# Reading a nanobody interface, swap by swap

The target is a DUF1659 domain-containing protein from Tissierellia, possibly just one domain of it.

Target sequence: MAVIANQADSKLKLVFNAGLDEENKDIMKNKTFANVKPAVTNDNLYNLAVSMSDLQSYTLSKIVRYEEYQLSNEI

Starting nanobody, numbered straight along its chain: DVQLQASGGGSVQAGGSLRLSCVASQNLSRFNTVGWYRQVPGSQRERVALIFLTHPKYAGSVEGRFTISRDNAKNSIYLQMNNLKPEDSAVYYCRALDDDGYWGQGTQVTVSS

Predicted structure:
Amino acid sequence: MAVIANQADSKLKLVFNAGLDEENKDIMKNKTFANVKPAVTNDNLYNLAVSMSDLQSYTLSKIVRYEEYQLSNEI
Amino acid sequence: DVQLQASGGGSVQAGGSLRLSCVASQNLSRFNTVGWYRQVPGSQRERVALIFLTHPKYAGSVEGRFTISRDNAKNSIYLQMNNLKPEDSAVYYCRALDDDGYWGQGTQVTVSS
Repeated sequence: MAVIANQADSKLKLVFNAGLDEENKDIMKNKTFANVKPAVTNDNLYNLAVSMSDLQSYTLSKIVRYEEYQLSNEI
Repeated sequence: DVQLQASGGGSVQAGGSLRLSCVASQNLSRFNTVGWYRQVPGSQRERVALIFLTHPKYAGSVEGRFTISRDNAKNSIYLQMNNLKPEDSAVYYCRALDDDGYWGQGTQVTVSS
């Protein structure tokens, strides 16, 4: 009996700063992308995030990659 | 728990240049985002230039004229302002962002026509 870990697709979360509100507090907006293939490199994801930021008036605050492993009991 | 000291403001004629500096009391590399905001009386503070890690981004009104940089070894953030216009007159505030945001006390920039 062996427990194995199967790597599922990753998620990419981008946290943007959309500016300040009337009280000079940051307005934060998140975008999450599911179905990031495990083979996609962190460099690829970083460059994608920067490119997306350049298409908007928002600035990046954080780039987060979530990895998921599904455990199973296979022979 | 971080102190930011901004300097380099002053008065210049339109078309002139200024360089703003901001020195952090702690290791600047802990902050993903650093940069500069500005405020004219009666308005909210607006973003001028920010660096996320190594990627700079500018407000449209200053792009091509202003250059932001950071020097983590000197715990410093810089704003080179070229081809200044009267509408650039404001108090300029540096900022450092991690999970919290920290403000400098501001430095006045005045551009005469």

All structures and binding outcomes here are computed estimates, and none has been measured.

## Design 1: D99E

The binder's Asp99, in CDR3, forms a salt bridge with the target's Lys62. If the D99E variant were built, would we expect it to beat the starting design, our baseline?

Probably not; they would be about even. Glu99 makes the same bridge, which apparently tolerates an extra carbon. The baseline stays.

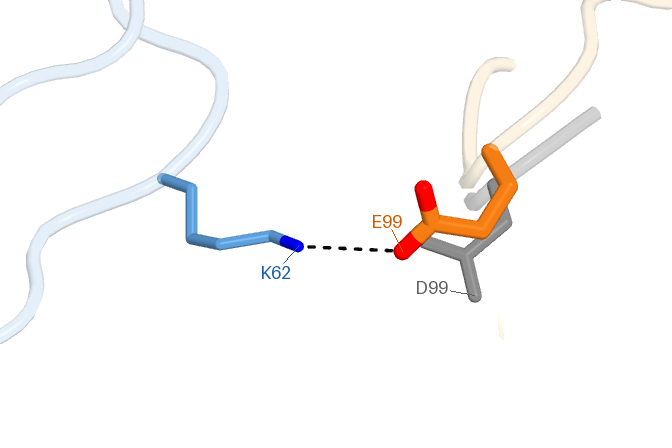
D99E beside the target's Lys62, with the old side chain gray, the new one orange and target residues blue. Only one of the repeated predictions is pictured each time, with dashes for its possible hydrogen bonds; the text follows the consensus of the predictions, so the two can differ.

## Design 2: L97N

Leu97 in CDR3 only grazes the target's Asn17 and Asp26. What is your verdict on L97N: tighter, looser or the same?

Tighter, by prediction, and it becomes the baseline. Asn97 hydrogen-bonds to Asp26, and a small polar group may suit this polar spot. Elsewhere, the binder's Arg47 settles against target Thr59, while its Thr33 and Arg47 each lose a backbone hydrogen bond.

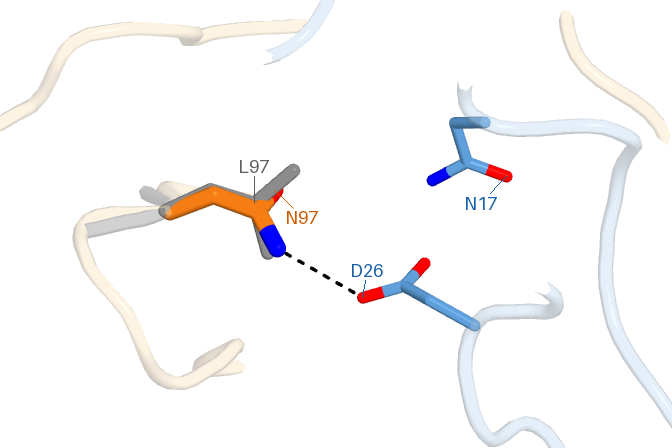
L97N with the target's Asn17 and Asp26.

## Design 3: N97T

The binder's Asn97 now donates a hydrogen bond to the target's Asp26. Can you tell me whether predicted binding gets better or worse with N97T?

Most likely neither. Thr97 hardly reaches Asp26, so the hydrogen bond seems dispensable, and being small and polar may be enough. The baseline keeps Asn97.

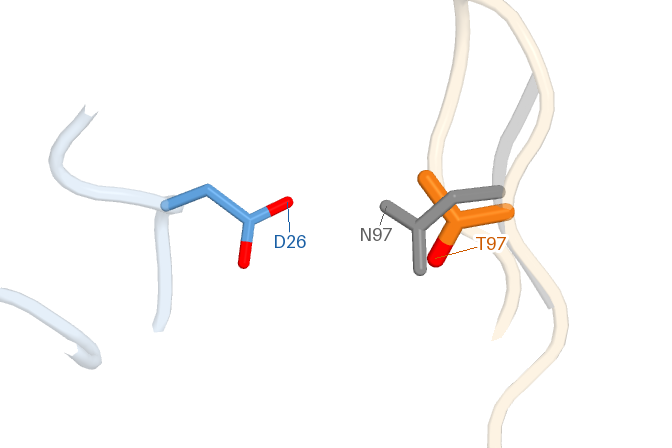
N97T with the target's Asp26.

## Design 4: N32G+F52R+R95S

Asn32 in CDR1 brushes the target's Ser61, and Phe52 in CDR2 lies along the target strand from Leu60 to Ile63. Arg95 in CDR3 pairs with target Asp26 and bonds to the backbone of Asn24. Would you keep these swaps, cut them, or be indifferent?

Cut them; predicted binding worsens greatly, and no reliable placement emerges. Losing both an aromatic surface and a salt bridge is a plausible cause, but we cannot divide the blame.

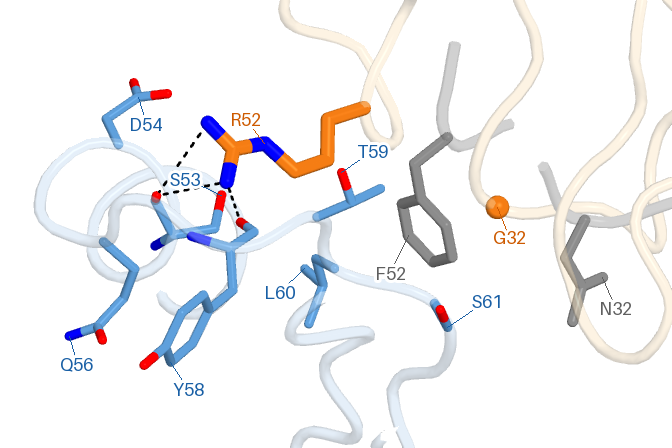
F52R and N32G near target residues including Thr59, Leu60 and Ser61.

## Design 5: N32R+F52H+K57H

We start from the same binder Asn32, near target Ser61, and Phe52, on the target strand. Lys57 in CDR2 hydrogen-bonds to the backbone of the target's Ser53, Gln56 and Tyr58. Do you think this trio leaves the target more firmly bound?

No, far less firmly in the prediction, again without a trustworthy complex. Histidine is more polar than phenylalanine and shorter than lysine, and either difference could matter, as could Arg32. The baseline stands.

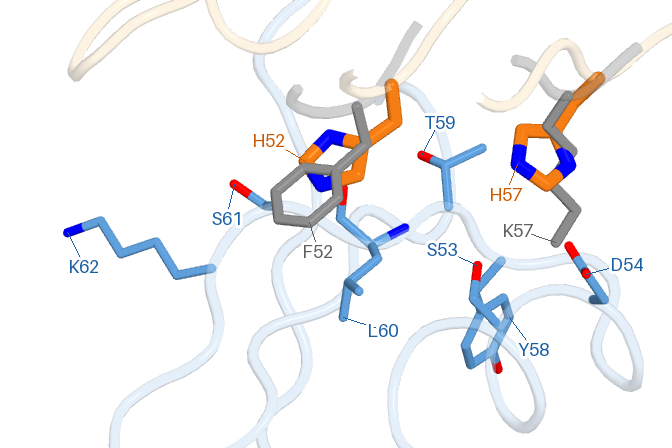
F52H and K57H near target residues including Ser53, Tyr58, Leu60 and Ser61.

## Design 6: L53D

Leu53 in CDR2 rests against Tyr46, on a target helix. Does L53D strengthen the binder's hold?

Yes, predicted binding strengthens, and this is our new baseline. Asp53 hydrogen-bonds to Tyr46, whose hydroxyl is a natural partner for a carboxylate. The binder's Phe52 now packs against that tyrosine too, and its Thr33 regains the backbone of target Leu60. Together these seem to outweigh some losses, including the bond from binder His55 to target Asp54.

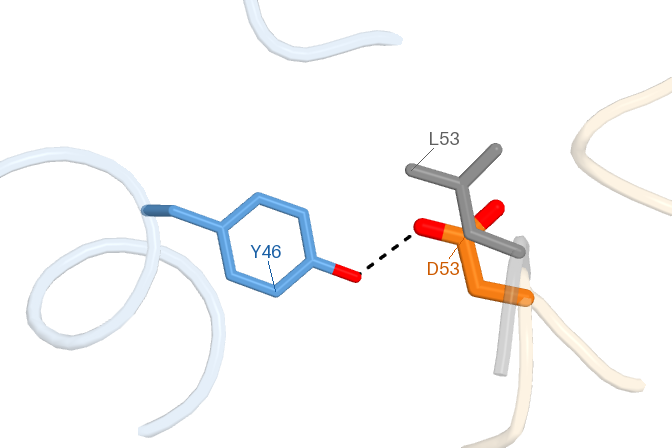
L53D with the target's Tyr46.

## Design 7: R30S

Arg30 in CDR1 makes no lasting contact with the target. Assuming we built R30S, would it outdo the baseline?

Probably not; it is predicted to fall short, so Arg30 stays. Ser30 has no steady partner either, and the contacts do not explain the loss.

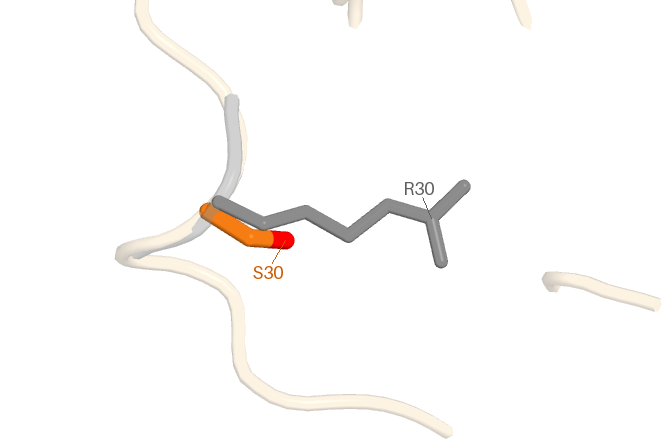
R30S, with no target residue close enough to be drawn.

## Design 8: T33K+T54S+N97L

Thr33 in CDR1 bonds to the backbone of the target's Leu60. Thr54 in CDR2 has no steady partner, and the binder's Asn97 bonds to target Asp26. Tighter, looser or the same with all three swapped?

Tighter, the prediction says, and all three enter the baseline. Lys33 packs against target Ser61 and bonds to its backbone. Ser54 stays free, and the restored Leu97 just brushes Asp26. In the binder's framework, Arg47 gains hydrogen bonds to target Asn17 and Arg45 meets target Leu20, while the Asp99 salt bridge disappears. The binder may be seated better overall, but no single swap can claim the credit.

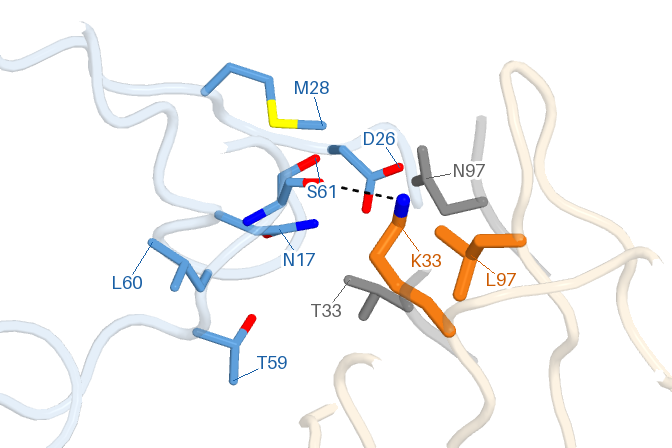
T33K and N97L with target residues including Asn17, Asp26, Leu60 and Ser61.

## Design 9: K33N

The binder's Lys33 both leans on the target's Ser61 and bonds to its backbone. Is binding expected to get better or worse with K33N?

Much worse, most likely, so Lys33 stays. Asn33 bonds to the backbone of Leu60 and Ser61, and the Asp99 bridge returns. But the packing on Ser61 goes, and the binder's Arg47 and Lys57 slip off target Thr59. Lysine's length or charge seems to offer something that these hydrogen bonds cannot replace.

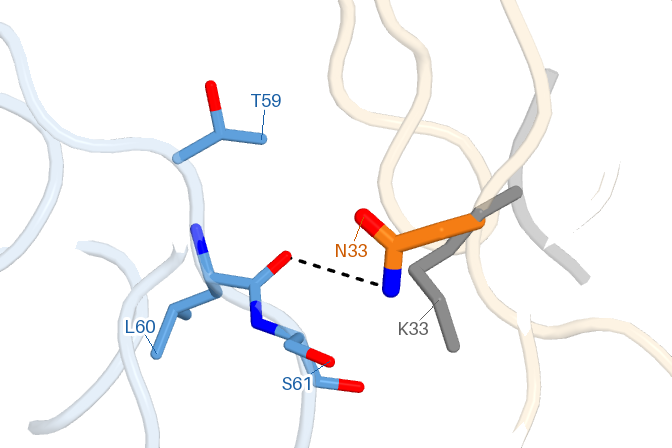
K33N with the target's Thr59, Leu60 and Ser61.

## Design 10: F52I

The binder's Phe52 spans the target's Tyr46, Leu60, Ser61 and Ile63. What is your call on F52I: keep, cut or indifferent?

Cut; predicted binding falls sharply, with no dependable docking. Isoleucine is hydrophobic too, so this patch probably needs the breadth of a flat, nonpolar ring. That would also fit the earlier losses involving arginine and histidine here.

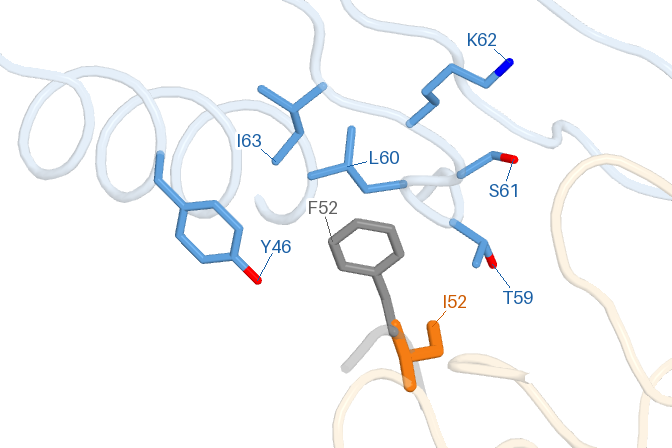
F52I with target residues including Tyr46, Leu60, Ser61 and Ile63.

## Design 11: K33N+V34M+D98S

The binder's Lys33 holds the target's Ser61, while Val34 in CDR1 and Asp98 in CDR3 have no steady contacts. Would this combination bind more firmly than the baseline?

No, it is predicted to bind much less firmly and is dropped. Asn33 bonds to the backbone of target Leu60, Met34 and Ser98 find no partners, and framework contacts thin out. K33N alone was similarly costly, so the added swaps evidently fail to rescue it.

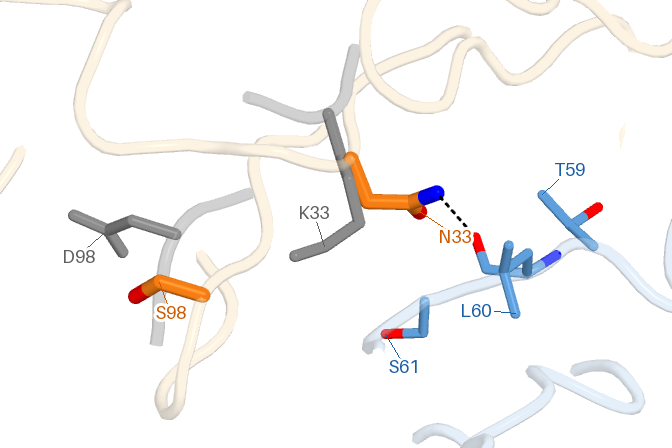
K33N and D98S, with the target's Thr59, Leu60 and Ser61.

## Design 12: K57N

The binder's Lys57 bonds to the backbone of target Ser53, Gln56 and Tyr58, and to the Ser53 side chain. It also lies against target Ser57 and Thr59. Does K57N strengthen the grip?

No, modelled binding gets far weaker, and the baseline holds. Of those contacts, Asn57 retains only Thr59. Lysine can place a positive charge among backbone carbonyls where the target's helix gives way to a loop, and asparagine is probably too short to reach them.

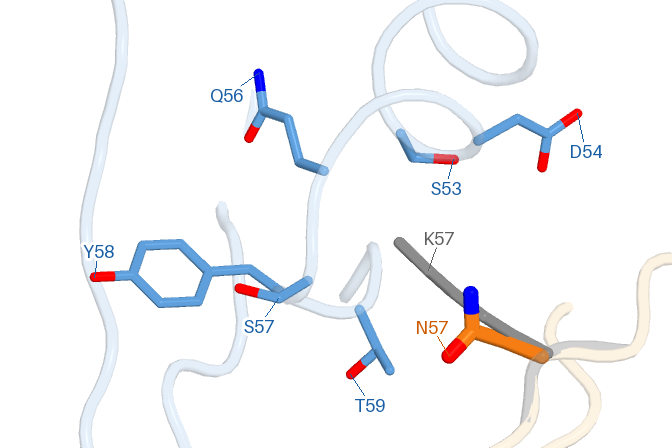
K57N with the target's Ser53, Asp54 and Gln56 through Thr59.

## Design 13: L97E

The binder's Leu97 sits at the very edge of contact with the target's Asp26. If L97E were made, would it beat the baseline?

Probably not; the prediction puts it behind, and Leu97 stays. Glu97 brings a negative charge close to Asp26, so repulsion is the likely cause. The binder's Lys33 also rearranges its hydrogen bonds and stops packing on target Ser61.

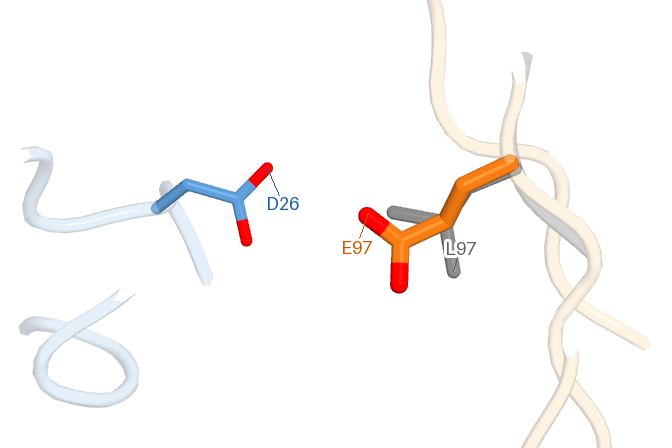
L97E with the target's Asp26.

## Design 14: K57R

Return to the binder's Lys57, with its bonds to target Ser53, Gln56 and Tyr58. What is your verdict on K57R, which preserves the charge?

Far looser, by prediction, so we keep lysine. Arg57 forms a salt bridge with target Asp54 but gives up the whole hydrogen-bond network, and binder Leu50 leaves target Thr59. Charge alone seems insufficient: the broad guanidinium group may not fit where lysine's compact tip does.

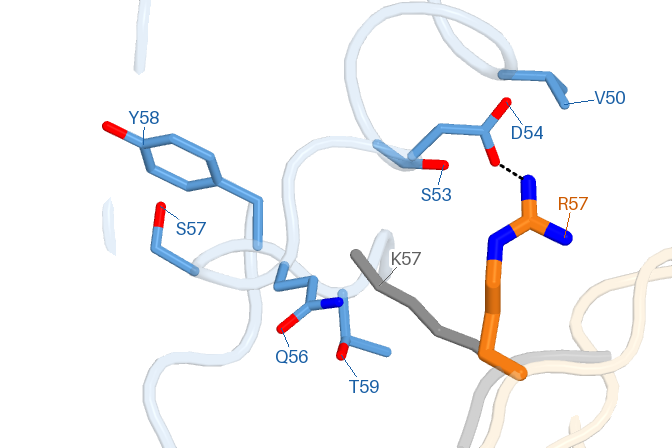
K57R with target residues including Ser53, Asp54, Gln56 and Tyr58.

## Design 15: D53E+K57Y+L97F

The binder's Asp53 bonds to target Tyr46, its Lys57 engages the end of the target helix, and its Leu97 grazes target Asp26. Does predicted binding improve or worsen with these three swaps?

Most likely neither, and the baseline is unchanged. Glu53 keeps the bond to Tyr46 and adds packing, while Phe97 only skims target Asn17 and Asp26. Tyr57 lies against target Ser53 and Thr59, bonding to Ser53 and the Leu60 backbone. Tyrosine may offer another way to fill this site, though its companions could be masking a cost.

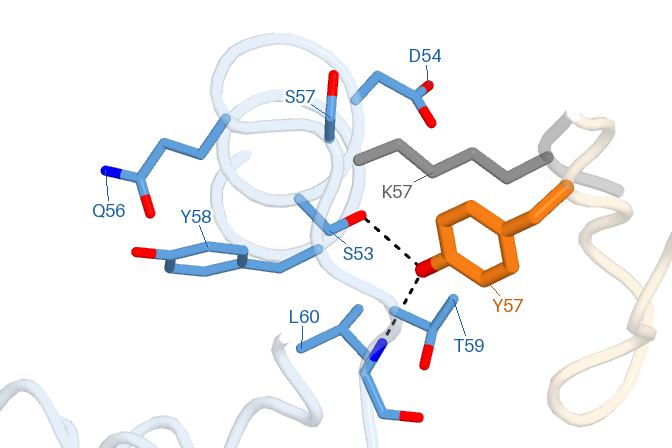
K57Y with target residues including Ser53, Thr59 and Leu60.

## Design 16: L50K+K57Q+R95I

Leu50 in CDR2 packs against the target's Thr59. The binder's Lys57 bonds around target Ser53, and its Arg95 pairs with target Asp26. Keep, cut or indifferent?

Cut; the predicted loss is large, and the binder's position becomes uncertain. Three contacting side chains change character at once, so any of them could be responsible.

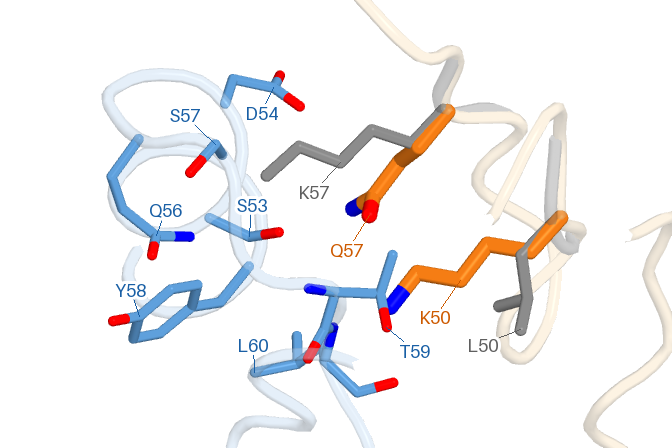
K57Q and L50K, laid onto the baseline's pose, near target residues including Ser53, Tyr58 and Thr59.

## Design 17: R95F

The binder's Arg95 makes its salt bridge with the target's Asp26. Do you expect R95F to leave the target more firmly bound?

No, far less firmly by prediction, with no convincing arrangement of the two proteins. Phenylalanine offers an aspartate neither charge nor a hydrogen bond, which probably explains the loss. Arg95 stays.

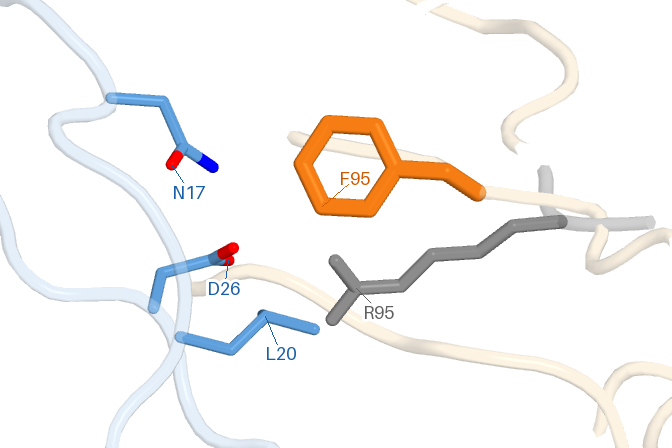
R95F with the target's Asn17, Leu20 and Asp26.

## Design 18: K57H

The binder's Lys57 ties together target Ser53, Gln56 and Tyr58. Does K57H, on its own, strengthen the hold?

No, predicted binding becomes much weaker, and the swap is dropped. His57 packs against target Ser53 and Thr59, as tyrosine did, but makes no hydrogen bonds. This site seems to need polar partners within reach as well as packing.

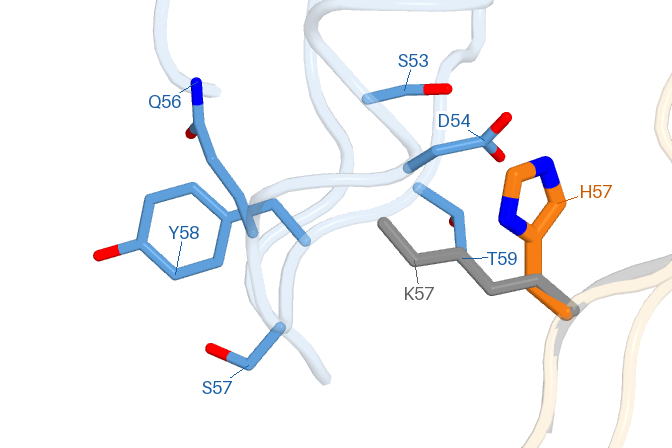
K57H with target residues including Ser53, Gln56, Tyr58 and Thr59.

## Design 19: R95Y

Consider again the binder's Arg95, paired with the target's Asp26. If we built R95Y, would it surpass the baseline?

Probably not; it is predicted to fall far short. Tyr95 packs against Asp26 and hydrogen-bonds to it, while the binder's Arg45 and Arg47 each lose a contact. A neutral hydrogen bond appears to be a poor substitute for this charge pair.

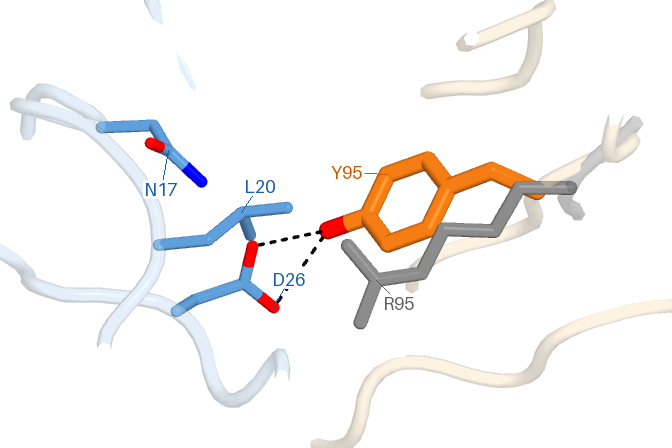
R95Y with the target's Asn17, Leu20 and Asp26.

## What this target wants

The best overall is design 8, which differs from the start by T33K+L53D+T54S. It is predicted to bind far better than the start, through a confidently modelled interface.

Final sequence: DVQLQASGGGSVQAGGSLRLSCVASQNLSRFNKVGWYRQVPGSQRERVALIFDSHPKYAGSVEGRFTISRDNAKNSIYLQMNNLKPEDSAVYYCRALDDDGYWGQGTQVTVSS

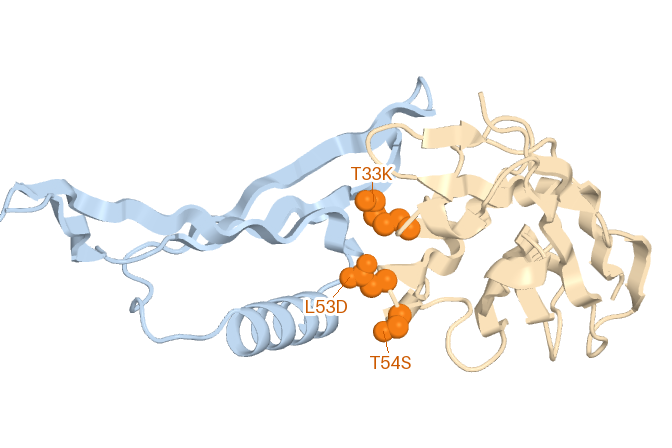
The whole final complex, with the target pale blue, the binder pale orange and side chains that differ from the start as orange spheres.

The predictions favor four anchors on the binder. Position 52 wants phenylalanine across target Tyr46, Leu60, Ser61 and Ile63. Position 57 wants lysine among the backbone groups of target Ser53, Gln56 and Tyr58, with tyrosine a possible alternative seen only alongside other swaps. Position 95 wants arginine opposite target Asp26, and position 33 favors lysine against target Ser61.

Around these, an acidic residue at binder position 53 suits target Tyr46. Position 97 accepts several neutral side chains, and position 99 takes either acid. The binder's Tyr37, Arg45 and Trp103 cover target Leu20, while its Gln44, Arg47 and His55 add further contacts, though none of these was varied.

The predictions argue against isoleucine at 52, asparagine at 33, and asparagine, histidine or arginine at 57. They also disfavor aromatics at 95, a negative charge at 97 and serine in place of Arg30. Above all, they warn against giving up a well-fitted anchor for a new hydrogen bond or salt bridge.